The target is a thioredoxin-dependent peroxiredoxin from Planctomycetota: MIEPGEKAPAFSLKDQNGRLRRLSEFRGQLVVIYFYPEDDTPLCTTQACQFRDVTPELKKLGAVVLGISPQGVESKKAFAEKFELPFPVLADEKMTEKGPAVSVAYGAWGEKNMYGKIVRSMLRTTYLIGADGKVVRRWDRVKTPGHGEKVLGAVKAARD

The starting design is a 63-residue minibinder: GLLEELEEFIEELKKFPNDERADEKSILARMLKREYDRMPRKEFRKELKELKRQFRKDRRENQ

Co-folded model of the target and the binder:
Amino acid sequence: MIEPGEKAPAFSLKDQNGRLRRLSEFRGQLVVIYFYPEDDTPLCTTQACQFRDVTPELKKLGAVVLGISPQGVESKKAFAEKFELPFPVLADEKMTEKGPAVSVAYGAWGEKNMYGKIVRSMLRTTYLIGADGKVVRRWDRVKTPGHGEKVLGAVKAARD
Amino acid sequence: GLLEELEEFIEELKKFPNDERADEKSILARMLKREYDRMPRKEFRKELKELKRQFRKDRRENQ
């Protein structure tokens, strides 16, 4: 896991349009990165729609939203089109022994106990990254109710 | 058959799509479909039976 005050790990991932997006391209802006398990599931859709709904306010505050999950570009394209997502959703599709490379680097991939079965999967995690590329705040094992508004509030607080 | 039992359990998991455990249910459903294709049937049947027991116990305790 990356702690507040630490430099956020770099990445280069394709978005829903097949374009490479890098964390470094957003220097000077606040960056919200949220890690979610799978495109187009009920909770992941709810979370994406929450961020969609607050994107206009986030943009006015100098903040961008990036969603990250392991599914590939075609899945991202379908997901973003279906729910009219106005922010990049990035494909963390390079699978390592430990899991999806960027998700592992951010500590968003780990063990869950699912009715007695231990499974390694995405841990729903949100980071707020400052204009200097350092972590401002982290939300672990995020519960989706009200999460978009919580993040919006944190962005407001971080902006001066 | 076993496939039908699997499909019925997956439908049971889907009943609560806005539950905070919906991610776990979706991940579990996907994993079970994959294991059905790859695991020996006796082993899969045993695992499915235990998962169904634990899920239904958890649901009763969290009513």

The site is built largely from target loops. One stretch runs from Pro37 through the acidic Glu38, Asp39 and Asp40 to Thr41, then enters a helix at Pro42 and Leu43. Another presents Met114, Tyr115, Lys117 and Val119, while Arg124 and Lys143 add positive charge. The binder meets this surface mainly with its second helix, supported by its third. Every structure and outcome here is computed, and nothing has been measured. Each round makes one or more swaps in the baseline, the best design so far.

Round 1 tries D23I, which ranks far worse. In the binder's second helix, Asp23 lies against target Pro37 and Leu43 and forms a salt bridge with target Arg124. With isoleucine, no reliable pose emerges. A hydrocarbon side chain cannot pair with arginine, which probably outweighs anything it offers the nonpolar neighbours.

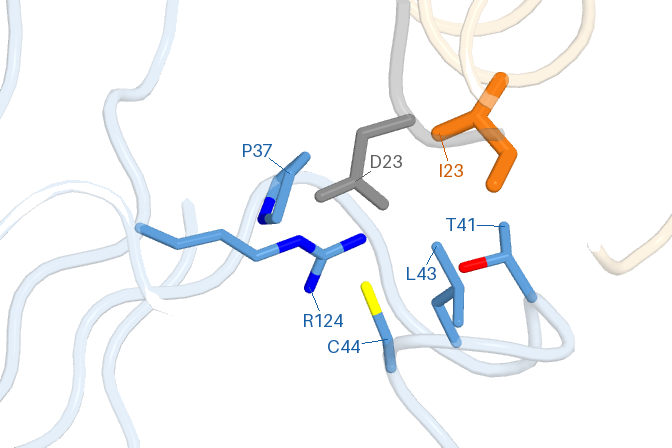
D23I near target Pro37, Leu43 and Arg124, with the old side chain gray, the new one orange and target residues blue. Only one of the repeated predictions is pictured each time, with dashes for its possible hydrogen bonds; the description keeps to bonds found in a majority of the models.

In round 2, E20F ranks worse. Glu20, early in the same helix, rests on target Lys143 and hydrogen bonds to target Thr144. Phenylalanine leaves the binder's placement uncertain, perhaps because a rigid ring fits poorly where a flexible chain lay.

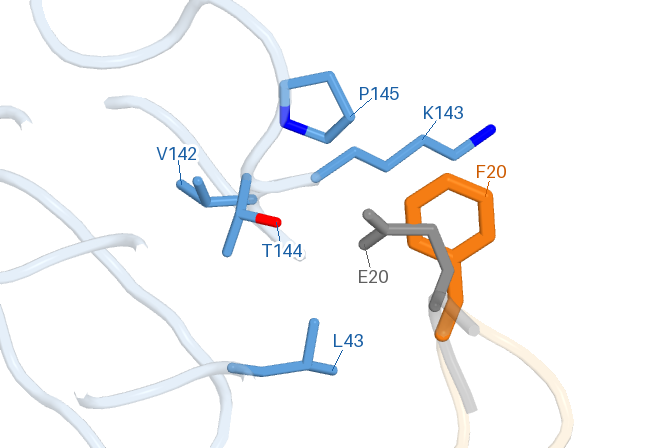
E20F beside target Leu43, Lys143 and Thr144.

Round 3, A22L/E24L, ranks far worse. Binder Ala22 touches target Leu43, and binder Glu24 touches target Met114. Leucines might seem natural partners for both, yet the variant has no dependable pose. Added bulk or lost charge could be responsible, and the two swaps cannot be separated.

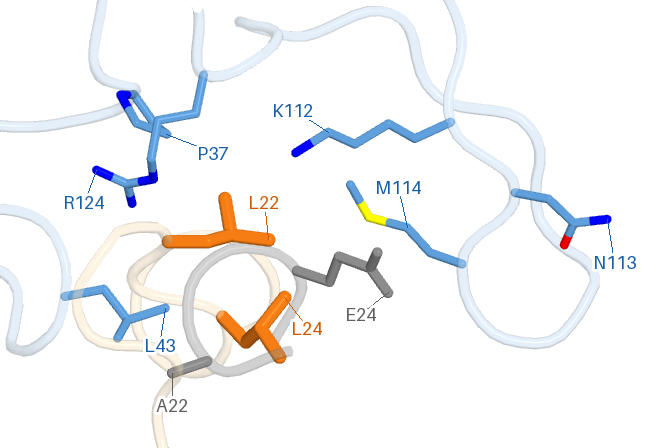
A22L/E24L laid onto the earlier pose, near target Leu43 and Met114.

With P17L/R30N, round 4 ranks worse. The binder's loop residue Pro17 sits against target Pro42, whereas leucine finds no lasting partner. In the second helix, Asn30 trades Arg30's salt bridge with target Glu38 for a hydrogen bond. Contacts with target Pro37, Tyr115 and Thr144 also drop away, and either swap may contribute.

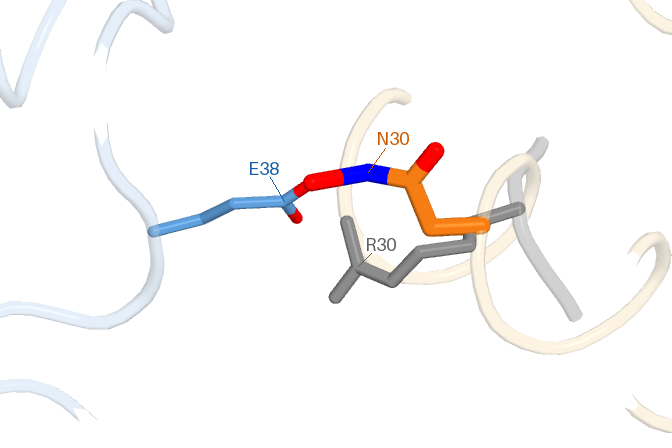
R30N next to target Glu38.

R30A alone, in round 5, ranks worse. Alanine removes both the reach and the charge that let binder Arg30 pair with target Glu38, and the prediction no longer settles on a pose. This suggests that the acidic loop favors a positive partner here.

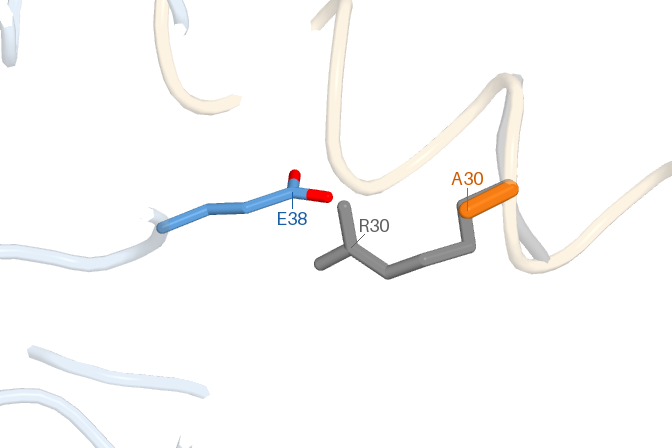
R30A laid onto the earlier pose, with target Glu38.

Round 6 brings K25L, which ranks better and becomes the baseline. Lys25, in the second helix, only grazes target Tyr115, but leucine packs against it, a plausible gain from putting a nonpolar side chain beside an aromatic ring. The pose also shifts. Binder Lys14 gains a salt bridge with target Asp40, although it comes near the like-charged target Lys82. Meanwhile, binder Glu20, Ala22 and Asp23 give up contacts with target Thr144, Leu43 and Pro37, respectively.

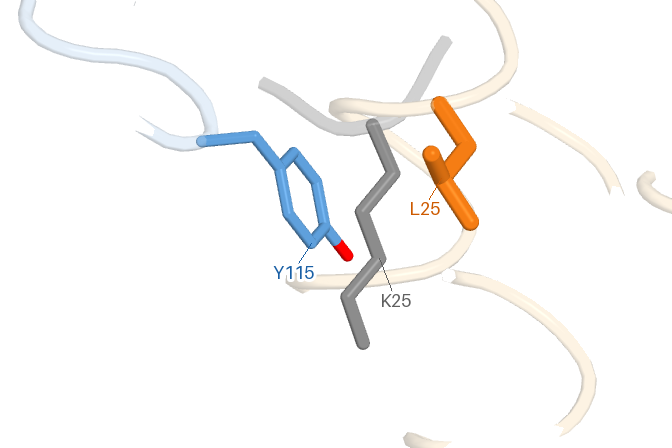
K25L beside target Tyr115.

In round 7, E24M ranks far worse. Binder Glu24 lies against target Met114, and methionine in its place yields no trustworthy pose. That packing contact does not explain why glutamate should be preferred, but a nonpolar neighbour is evidently no guarantee that a nonpolar swap will help.

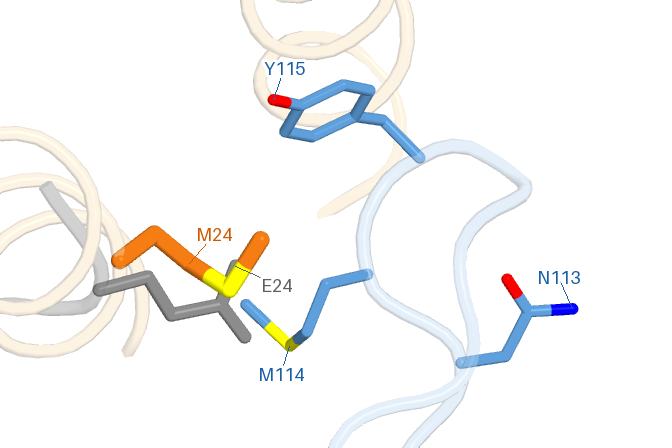
E24M near target Asn113, Met114 and Tyr115.

E20M, in round 8, ranks about the same and is not kept. In the shifted pose, binder Glu20 touches target Leu43 and forms a salt bridge with target Lys143. Methionine keeps only the packing. The bridge therefore seems dispensable, or is offset by a more hydrophobic contact.

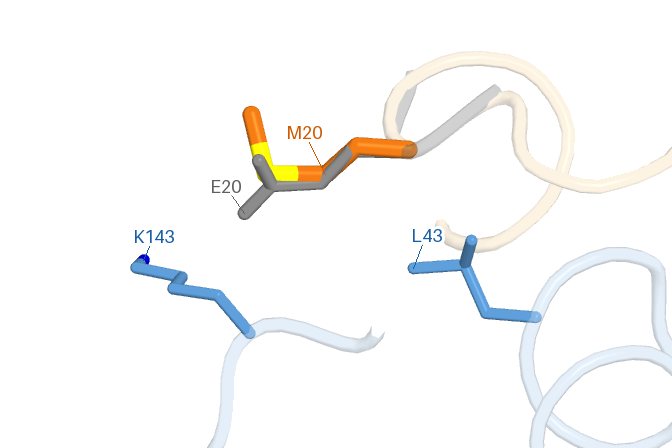
E20M with target Leu43 and Lys143.

Round 9 combines E20R/R34Q and ranks worse. Binder Arg20 still touches target Leu43 but cannot pair with target Lys143. Further along the second helix, Gln34 loses Arg34's salt bridge to target Glu38. Binder Arg30 picks up that partner, and binder Asn18 rearranges against target Thr46. Each swap removes a charge pair, so neither can be singled out.

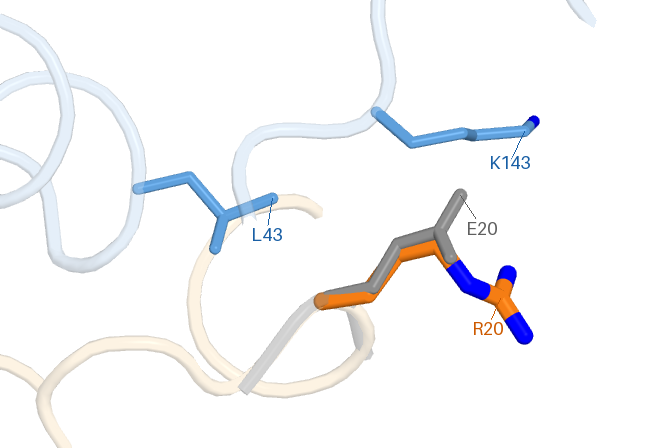
E20R with target Leu43 and Lys143.

D58Y ranks far worse in round 10. From the third helix, Asp58 both touches and hydrogen bonds to target Tyr115, while the larger tyrosine holds no consistent contact. Binder Pro17 and Arg21 gain hydrogen bonds, and binder Lys14 loses its packing against target Asp40. A compact acceptor appears to suit Tyr115 better here than another ring.

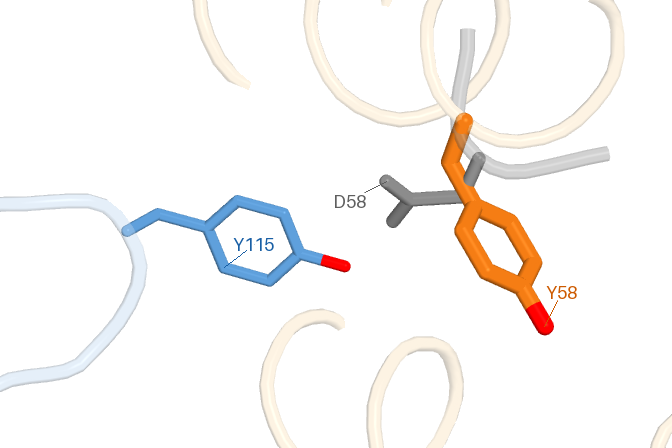
D58Y beside target Tyr115.

Round 11 tests R34T, and the design ranks far worse. Short, neutral threonine cannot replace binder Arg34's salt bridge with target Glu38 and makes no stable contact. Binder Arg30 again takes up Glu38, and binder Arg21 hydrogen bonds to target Tyr115, without restoring the ranking. With no other swap present, this points to a real role for Arg34.

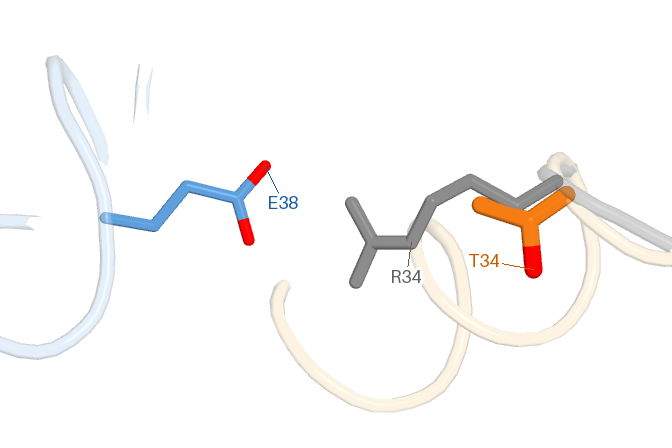
R34T near target Glu38.

In round 12, D19E/E24L ranks far worse. The binder's loop residue Asp19 merely brushes target Pro42 and Leu43, while binder Glu24 contacts target Met114. The variant cannot be placed with confidence. Round 7 makes the loss of Glu24 the likelier cause, though the longer side chain at 19 is not cleared.

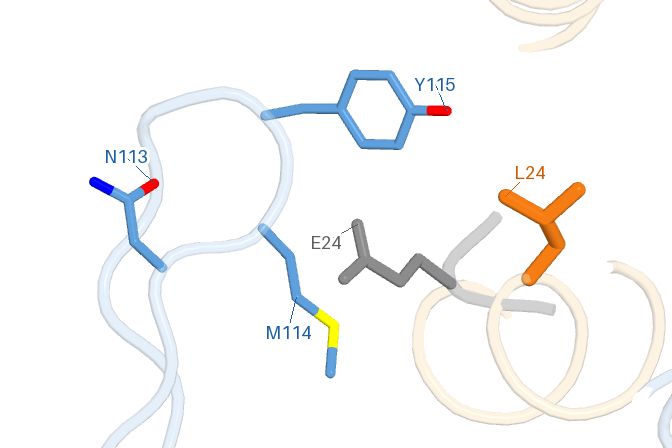
E24L laid onto the earlier pose, near target Met114 and Tyr115.

Round 13, D23H/R34K, ranks far worse. In the baseline, binder Asp23 touches target Pro42 and Leu43, hydrogen bonds to Thr41 and the Leu43 backbone, and pairs with Arg124. Histidine lacks the negative charge for this network. Lysine keeps binder position 34 positive but has less reach toward target Glu38. No convincing pose results, and either swap could be responsible.

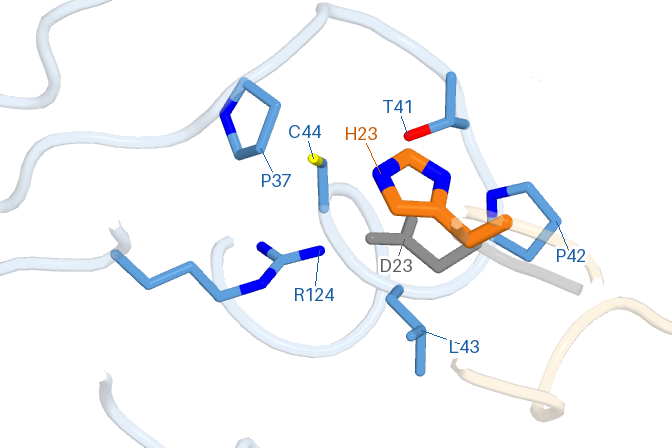
D23H among target Thr41, Pro42, Leu43 and Arg124.

R30K ranks better in round 14 and joins K25L in the baseline. Binder Arg30 lies against target Glu38 and Thr41 and hydrogen bonds to the backbone of Asp39 and Asp40. Lysine keeps all of this except the Asp40 bond. Elsewhere, the hydrogen bond to target Thr46 passes from binder Asn18 to the Pro17 backbone, and binder Leu28 leaves target Tyr115. The contacts do not clearly explain the gain; a slimmer positive group may simply fit the loop better.

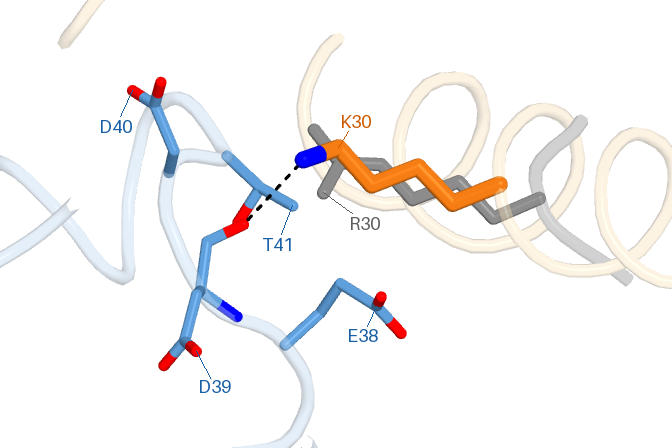
R30K along target Glu38, Asp39, Asp40 and Thr41.

Round 15 tries R21F/E47D, which ranks worse. Arg21, in the second helix, packs against target Tyr115 and hydrogen bonds to it, with a backbone bond as well. Phenylalanine instead meets target Lys112 and Arg141 in a shifted pose. Binder Glu24 gains a salt bridge with target Arg141, but binder Lys14 loses its bridge to target Asp40. In the third helix, Asp47 preserves Glu47's pairing with target Lys117, so suspicion falls on R21F, without proof.

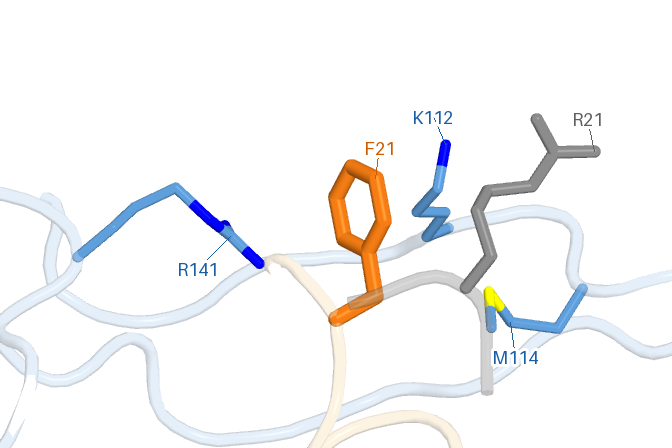
R21F with target Lys112, Met114 and Arg141, the old binder laid onto the new pose.

In round 16, S26A/Q54H ranks better, and both swaps enter the baseline. In the second helix, Ala26 touches target Thr41 as serine did. In the third, His54 touches target Tyr115 as glutamine did. Since the partners are unchanged, the reason is unclear. Alanine may steady the helix, or histidine may sit better against the aromatic ring, but neither is tested alone.

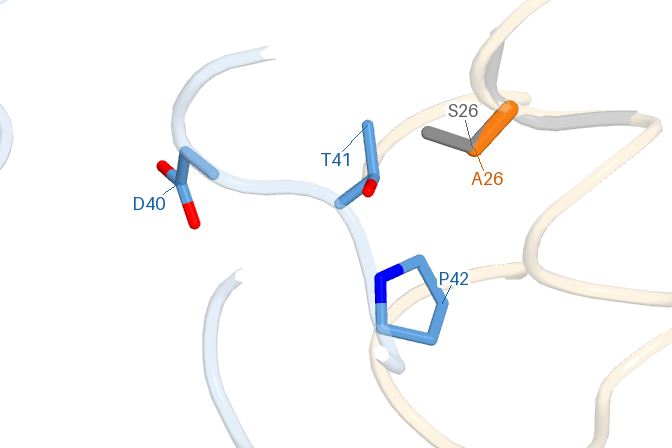
S26A beside target Asp40, Thr41 and Pro42.

E24P/M31E, in round 17, ranks far worse. Binder Pro24 keeps the contact with target Met114 and adds Tyr115, but proline tends to strain a helix. Binder Glu31 loses the nonpolar contact that Met31 made with target Val119. Binder Arg21 also loses packing and a hydrogen bond with target Tyr115, while binder Ala26 gains target Pro42. Both swaps are plausible causes.

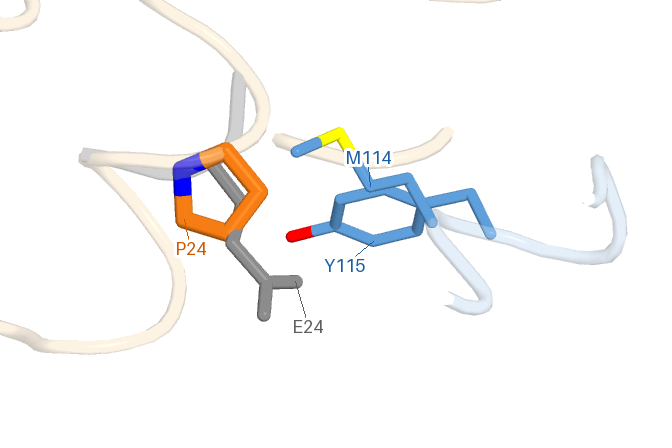
E24P near target Met114 and Tyr115.

The best design overall comes from round 16 and carries K25L/S26A/R30K/Q54H. It ranks far better than the start, and its interface is predicted with confidence. Its sequence is: GLLEELEEFIEELKKFPNDERADELAILAKMLKREYDRMPRKEFRKELKELKRHFRKDRRENQ

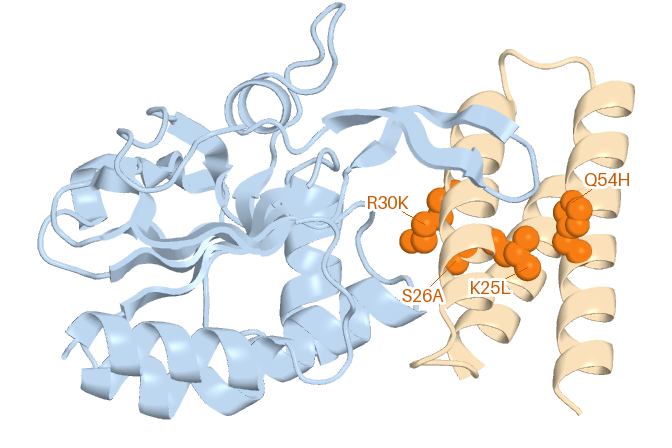
The final complex, with the target pale blue, the binder pale orange and side chains that differ from the start as orange spheres.

For this target, the predictions favor a binder whose second helix matches charges at one part of the site and packs closely at the other. Aspartate at binder position 23 pairs with target Arg124 and bonds to Thr41 and the Leu43 backbone. Along the target's acidic loop, the favored binder residues are lysine at 30 and arginine at 34, with Lys14 reaching Asp40.

Target Tyr115 is best served by a mix of packing and hydrogen bonds, from binder Arg21, Leu25, His54 and Asp58. Nonpolar binder Ile27, Leu28 and Met31 cover target Met114 and Val119, an acid at 47 meets target Lys117, and a small residue at 26 rests on target Thr41. Glutamate is favored at 24 for reasons the contacts leave open, whereas position 20 accepts glutamate or methionine.

The predictions argue against replacing Asp23 or Glu24 with hydrophobic residues, removing the positive charge at 30 or 34, and putting an aromatic ring at 20 or 58. Proline at 24, an acid at 31 and phenylalanine at 21 also warrant caution, though each is tested only alongside another swap.